The target was a HigA family addiction module antidote protein from Rubrobacter.

Target sequence: MSAEERVYPPVHPGEVLRQEWLEPLEMNPNRLAKALGVDRQNVYEIVHGRRAVSADMALRLGRWSGMRPGFWLGLQADYDLQMAEWERGDEIAEQVEPLVTAG

Starting binder sequence: SEILRELARGRARRAEERIEHLRLDDEVEEELERHRRAVAENPGRVEIAAQLSVFVTEVEKLNAEERARAQ

Structure prediction before any mutation:
Amino acid sequence: MSAEERVYPPVHPGEVLRQEWLEPLEMNPNRLAKALGVDRQNVYEIVHGRRAVSADMALRLGRWSGMRPGFWLGLQADYDLQMAEWERGDEIAEQVEPLVTAG
Amino acid sequence: SEILRELARGRARRAEERIEHLRLDDEVEEELERHRRAVAENPGRVEIAAQLSVFVTEVEKLNAEERARAQ
């Protein structure tokens, strides 16, 4: 459950893959999975935001899409960070004092 | 190469169309202008256009959250 009943989740790399590549190219997840050399379930779950983009998948997507692998991995990291901030951000802020302000 | 440039241009155009319907505070406007400048300086670069599109998607989600809370 997301903090404060968030209605719109952070941007997942699968959402970007769908909107910016699959839809404009009129390509379905099955054809992409074949192009990437992976199981179609893997791609399907990424597109629906249920599976993270791993380093391996970032390399495959990078080569296929013409993007640096860090583009895909960065989107995943941003998504994970935003989810963690919503779930635990206030708790962590109470537990951890910044080094600079401690002086 | 030509396919990627067309994709990038279409991506940037659609992002600008999406922006027309969004509420932008000063901070968001400043960041949008940075993305616009990057696109203008790098026409046809798919990564740059994608970064703009991702930014717009995030603003759309923030606008939707604000609208939902106001109801």

All structures and outcomes described here are computed predictions rather than laboratory measurements.

In the first step, Ser53Lys/Val54Met made the binder's predicted hold on the target much weaker than that of the starting design, the initial reference. In binder helix 3, Ser53 had hydrogen-bonded to target Glu20, and Val54 had rested against target Val16 and Leu75. The variant could not be placed reliably, perhaps because two longer side chains crowded a close-fitting surface.

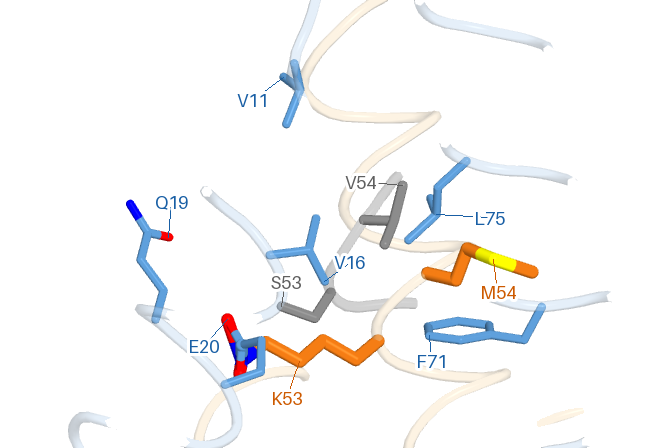
Ser53Lys/Val54Met near target Val16, Glu20 and Leu75, with old side chains in gray, new ones in orange and target residues in blue. Throughout, dashed lines are the polar contacts of just the one model drawn; the text follows the consensus of the predictions, so the two can differ.

With Arg11Ile/Ser53Lys, predicted binding moved sharply downward, and the binder's position was again uncertain. Arg11, in binder helix 1, had formed a salt bridge and a backbone hydrogen bond with target Glu20 while lying against Trp21. Isoleucine can make neither polar bond, although the recurrence of Ser53Lys also cast suspicion on the lysine.

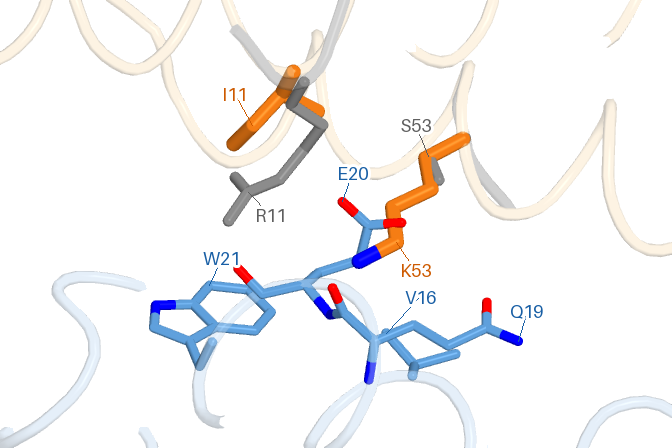
Arg11Ile/Ser53Lys overlaid on the reference pose, near target Glu20 and Trp21.

Following Arg11Glu/Glu47Asp, the complex showed severely impaired predicted binding, with no dependable arrangement. Glutamate at binder position 11 would face the like charge of target Glu20. In helix 3, the shorter aspartate may have struggled to keep Glu47's salt bridge to target Arg68 and its contact with Met67.

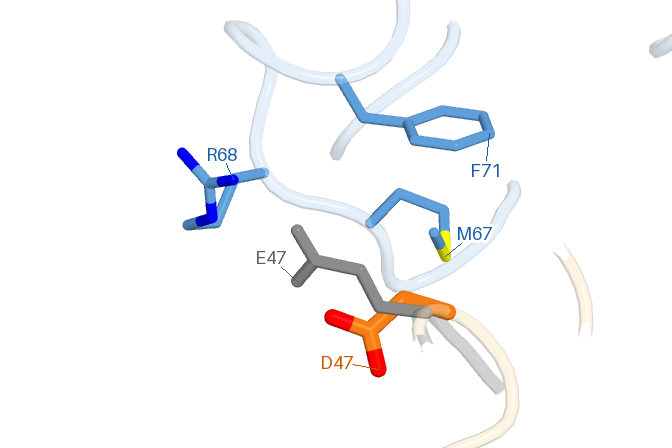
Glu47Asp overlaid on the reference pose, near target Met67 and Arg68.

The effect of Leu7Phe/Arg11Met on predicted binding was strongly favorable, and this variant became the reference. Binder Leu7 had touched target Pro24, whereas Phe7 met Trp21 and Leu25. Met11 gave up arginine's polar bonds but stayed against target Glu20 and Trp21. Elsewhere, binder Glu27 gained a salt bridge and a backbone hydrogen bond to target Arg6. Better nonpolar packing around the target's Trp21 plausibly contributed, though neither mutation could be credited alone.

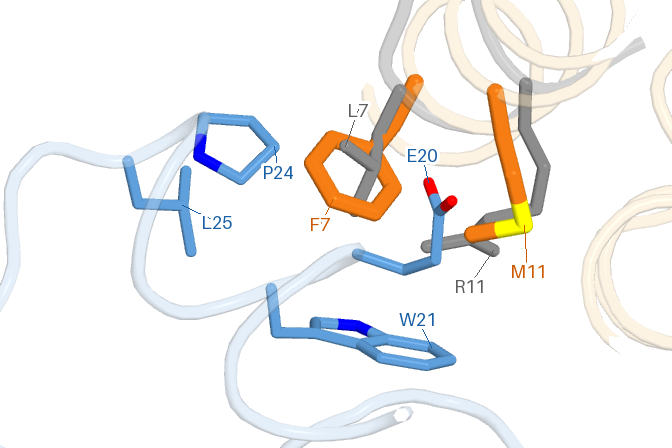
Leu7Phe/Arg11Met beside target Glu20, Trp21, Pro24 and Leu25.

In the Glu31Gln/Leu62Arg variant, the modelled hold on the target was much weaker. Gln31, in binder helix 2, lost glutamate's hydrogen bond to target Tyr8, while Arg62, in helix 3, kept leucine's contact with Tyr8 but not with Pro9. Binder Asp25 and Glu27 also lost contacts with target Arg6. Removing a negative charge and adding a positive one may have disfavored this arginine-bearing loop of the target.

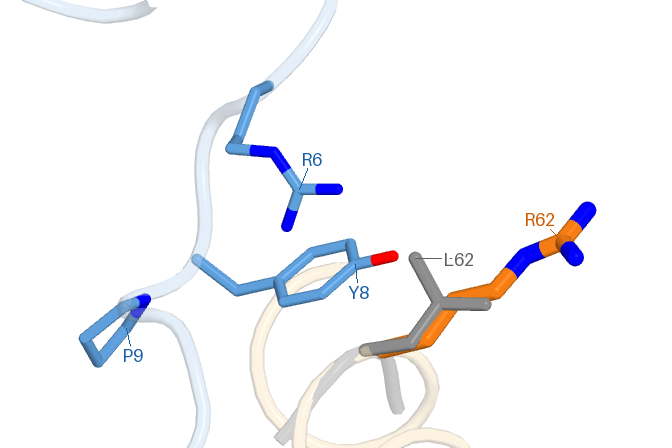
Leu62Arg beside target Arg6, Tyr8 and Pro9.

Arg18Thr/Thr57Phe sent predicted binding steeply downward and left the binder's placement unresolved. Arg18, in binder helix 1, had formed a salt bridge with target Glu20, which threonine cannot do. Thr57, in helix 3, had touched target Val11 and hydrogen-bonded to Gln19, so phenylalanine both removed a hydroxyl and added bulk.

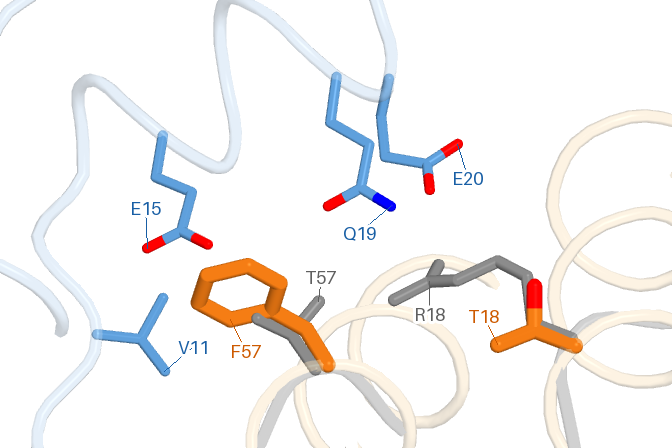
Arg18Thr/Thr57Phe overlaid on the reference pose, near target Val11, Gln19 and Glu20.

After Arg14Ala/Val28Ile, computed binding was greatly impaired. Alanine kept neither binder Arg14's salt bridge to target Glu20 nor its contact with Pro24. In binder helix 2, Ile28 touched target Arg6, whereas valine had touched Tyr8. Binder Glu27, Glu47 and Ala50 each lost a contact too, suggesting a disturbance that spread across the interface.

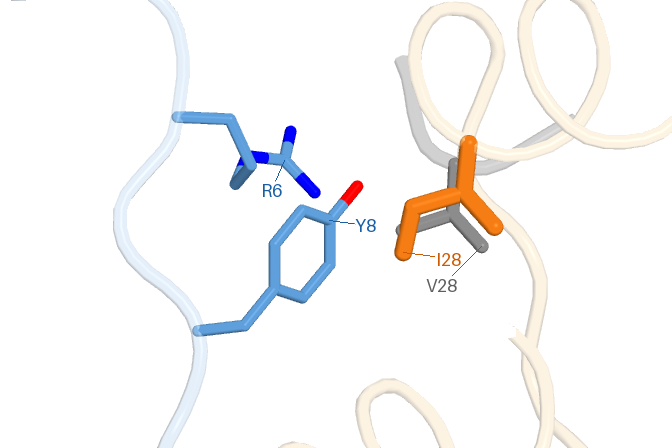
Val28Ile beside target Arg6 and Tyr8.

The predicted effect of Leu4Met/Glu47Phe was highly detrimental, and no reliable complex emerged. Leu4, in binder helix 1, had only grazed target Ser65 and Gly66. Binder Glu47 had lain against target Met67 and Arg68 and paired with the arginine's charge, making its replacement by an uncharged ring the likelier cause.

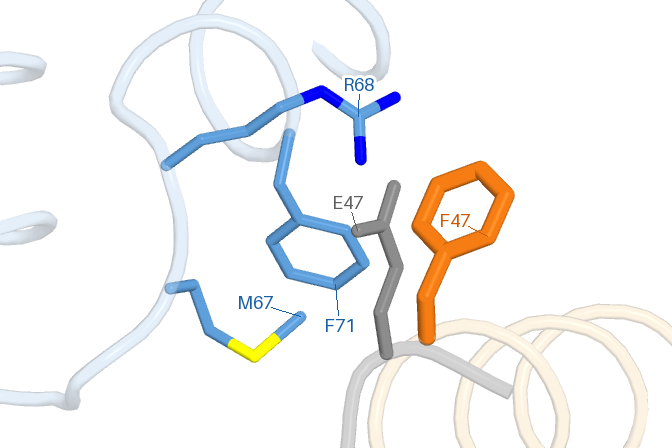
Glu47Phe beside target Met67, Arg68 and Phe71.

The Val28Ile/Glu58Asp variant was predicted to hold the target far more weakly. Binder Ile28 made no lasting contact with the target, and although Asp58 in helix 3 still touched target Tyr8, binder Glu31 lost its hydrogen bond to that tyrosine. The fit around this ring appeared sensitive to a single carbon added or removed.

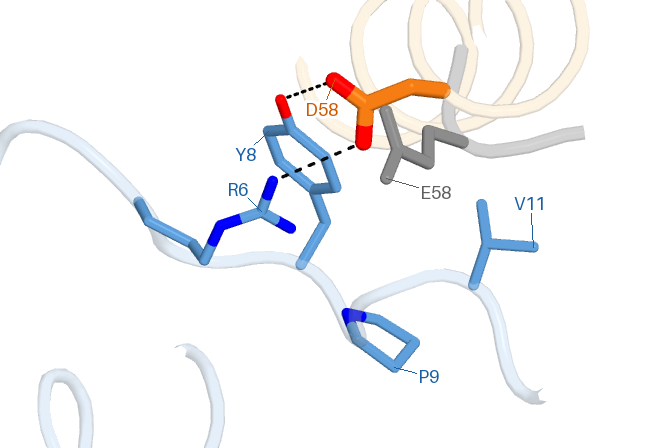
Glu58Asp near target Arg6, Tyr8, Pro9 and Val11.

For Leu4Ser/Glu58Asp, the direction of predicted binding was downward, though less steeply. Binder Ser4 lost leucine's marginal contacts, and Asp58 left target Tyr8 and merely brushed Val11. Binder Glu27 lost contacts with target Arg6, and the hydrogen bond from binder Glu31 to target Tyr8 vanished again, hinting that the shorter side chain at 58 unsettled this loop.

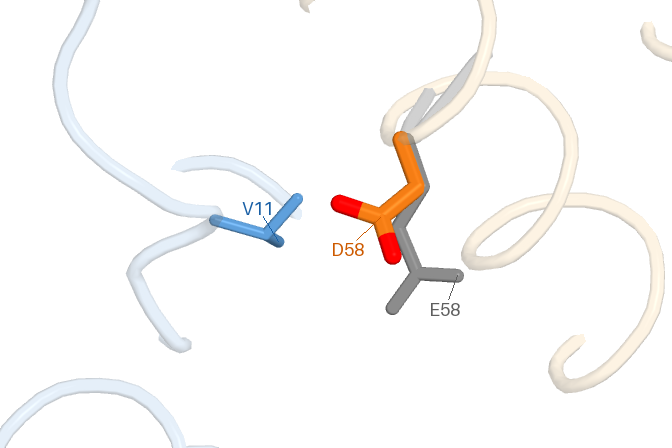
Glu58Asp near target Val11, with the earlier binder overlaid on the new pose.

Following Arg18Thr/Leu62Phe, modelled binding was badly impaired and the docking arrangement was uncertain. The binder once more lacked Arg18's salt bridge to target Glu20. Phenylalanine preserved the nonpolar character of binder Leu62, but its rigid ring may have fitted poorly against target Tyr8 and Pro9.

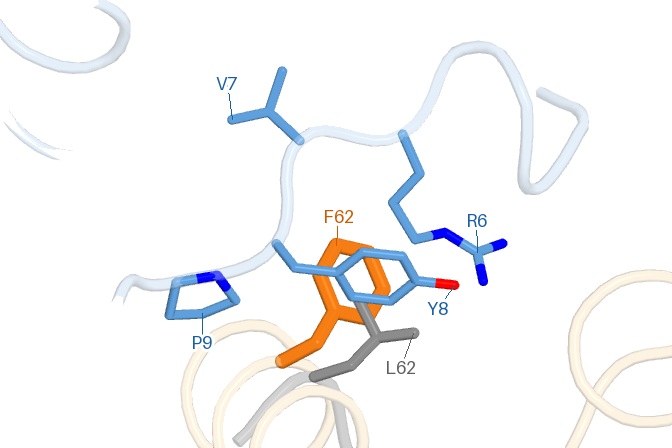
Leu62Phe beside target Arg6, Val7, Tyr8 and Pro9.

Val46Ile/Phe55Asn had a strongly detrimental effect on predicted binding, leaving no trustworthy pose. In binder helix 3, Val46 had touched target Met67 and Phe55 had lain against target Tyr8. Exchanging an aromatic ring for a small polar amide was the more drastic change, though the extra bulk of isoleucine could also have mattered.

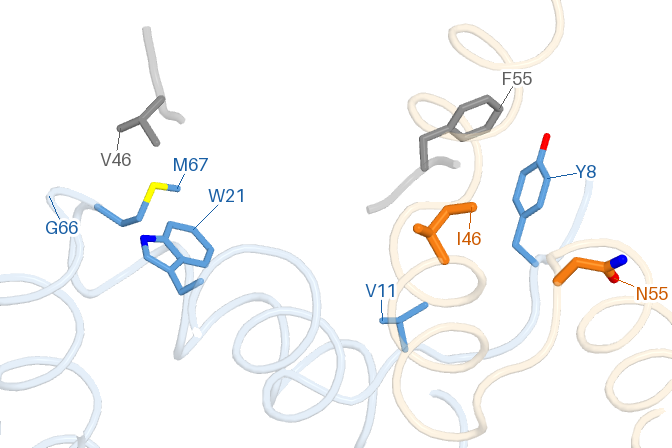
Val46Ile/Phe55Asn overlaid on the reference pose, near target Tyr8 and Met67.

In the Glu47Thr/Ala50Trp variant, the expected hold on the target was far weaker, and the binder sat differently. Binder Thr47 lacked the salt bridge to target Arg68, instead hydrogen-bonding to Glu20 and touching Trp21 and Met67. Binder Trp50 added target Arg68 to alanine's contacts with Met67 and Phe71. The large indole may have displaced helix 3, and the new contacts evidently did not compensate.

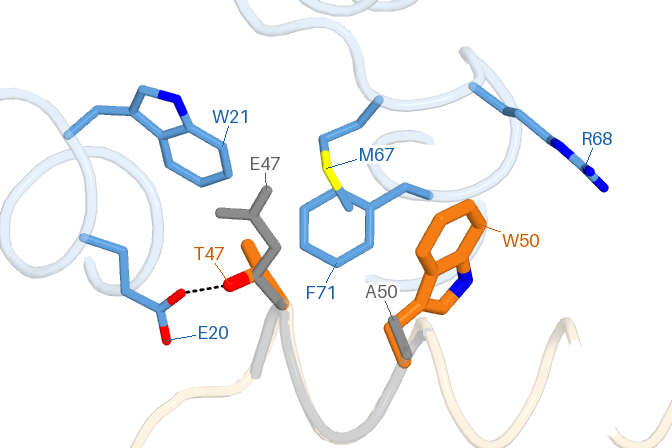
Glu47Thr/Ala50Trp near target Glu20, Trp21, Met67, Arg68 and Phe71, with the earlier binder overlaid on the new pose.

With Met11Gln/Arg18Met, predicted binding fell sharply and the binder had no well-defined position. Glutamine put a polar amide where binder Met11 had lain against target Glu20 and Trp21. Methionine at binder position 18 was long but uncharged, and so, like threonine, could not form the salt bridge to target Glu20.

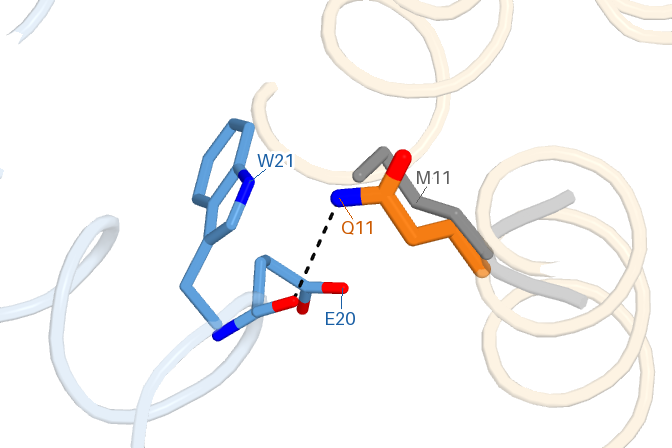
Met11Gln beside target Glu20 and Trp21.

Following Ser53Ala/Glu58Gln, the complex showed improved predicted binding, and the variant became the reference. Binder Ala53 still touched target Glu20 without serine's hydrogen bond, and Gln58 kept glutamate's contact with target Tyr8. Binder Arg14 lost its salt bridge to target Glu20, so the contacts did not explain the gain. Alanine's preference for helices may have helped, as may shedding a charge at 58 without shortening the side chain.

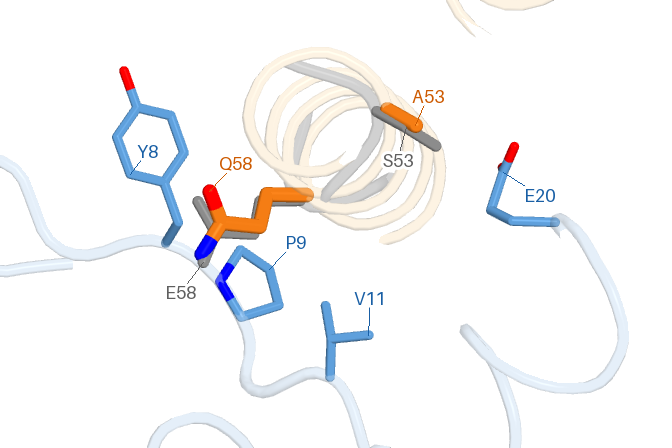
Ser53Ala/Glu58Gln near target Tyr8, Pro9, Val11 and Glu20.

The effect of Asp25Tyr/Lys61Tyr on predicted binding was roughly neutral, and the reference was retained. In a binder loop, Tyr25 lost aspartate's salt bridge to target Arg6. In helix 3, Tyr61 lost lysine's salt bridge to target Glu15 but added Pro10 to its contacts with Pro9 and Val11. Either the added packing offset these losses or the two bridges contributed little.

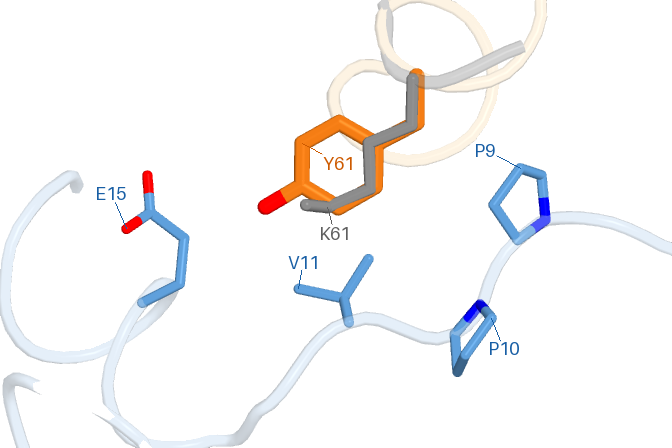
Lys61Tyr beside target Pro9, Pro10, Val11 and Glu15.

The best design overall carried Leu7Phe/Arg11Met/Ser53Ala/Glu58Gln. Its interface was modelled with confidence, and its predicted binding was far better than that of the starting design.

Final binder sequence: SEILREFARGMARRAEERIEHLRLDDEVEEELERHRRAVAENPGRVEIAAQLAVFVTQVEKLNAEERARAQ

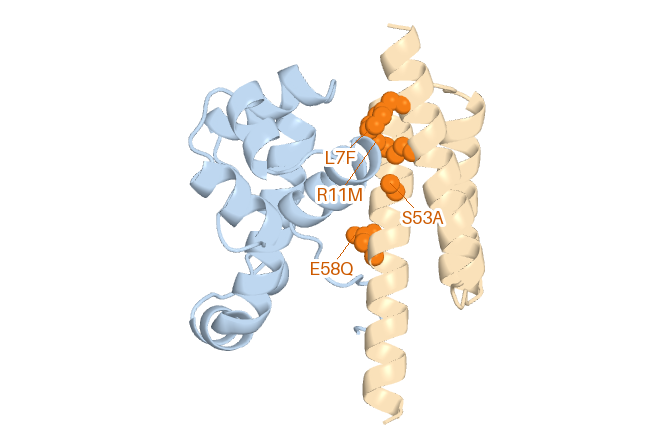
The final complex, with the target in pale blue, the binder in pale orange and the side chains that differ from the start as orange spheres.

Because mutations always came in pairs, the preferences of individual positions remained inferences. The predictions favored an aromatic residue at binder position 7 and a flexible nonpolar one at 11, together covering target Trp21 and Leu25. They also favored compact nonpolar residues at binder positions 46, 50, 53 and 54, facing target Val16, Glu20, Met67, Phe71 and Leu75, with Thr57 hydrogen-bonded to target Gln19. Around the target's Arg6, Tyr8 and Pro9, the preferred binder residues were Glu27, Val28, Glu31, Phe55, Gln58 and Leu62.

Among charged positions, the predictions most consistently favored binder Arg18 opposite target Glu20 and binder Glu47 opposite target Arg68, since every variant replacing either fared far worse. They also supported keeping binder Arg14 beside target Pro24, whereas the charges at binder positions 25 and 61 appeared replaceable. The changes they disfavored were added bulk along the contact face of binder helix 3 from 46 to 57, glutamate or glutamine at 11, and disruption of the close fit around target Tyr8.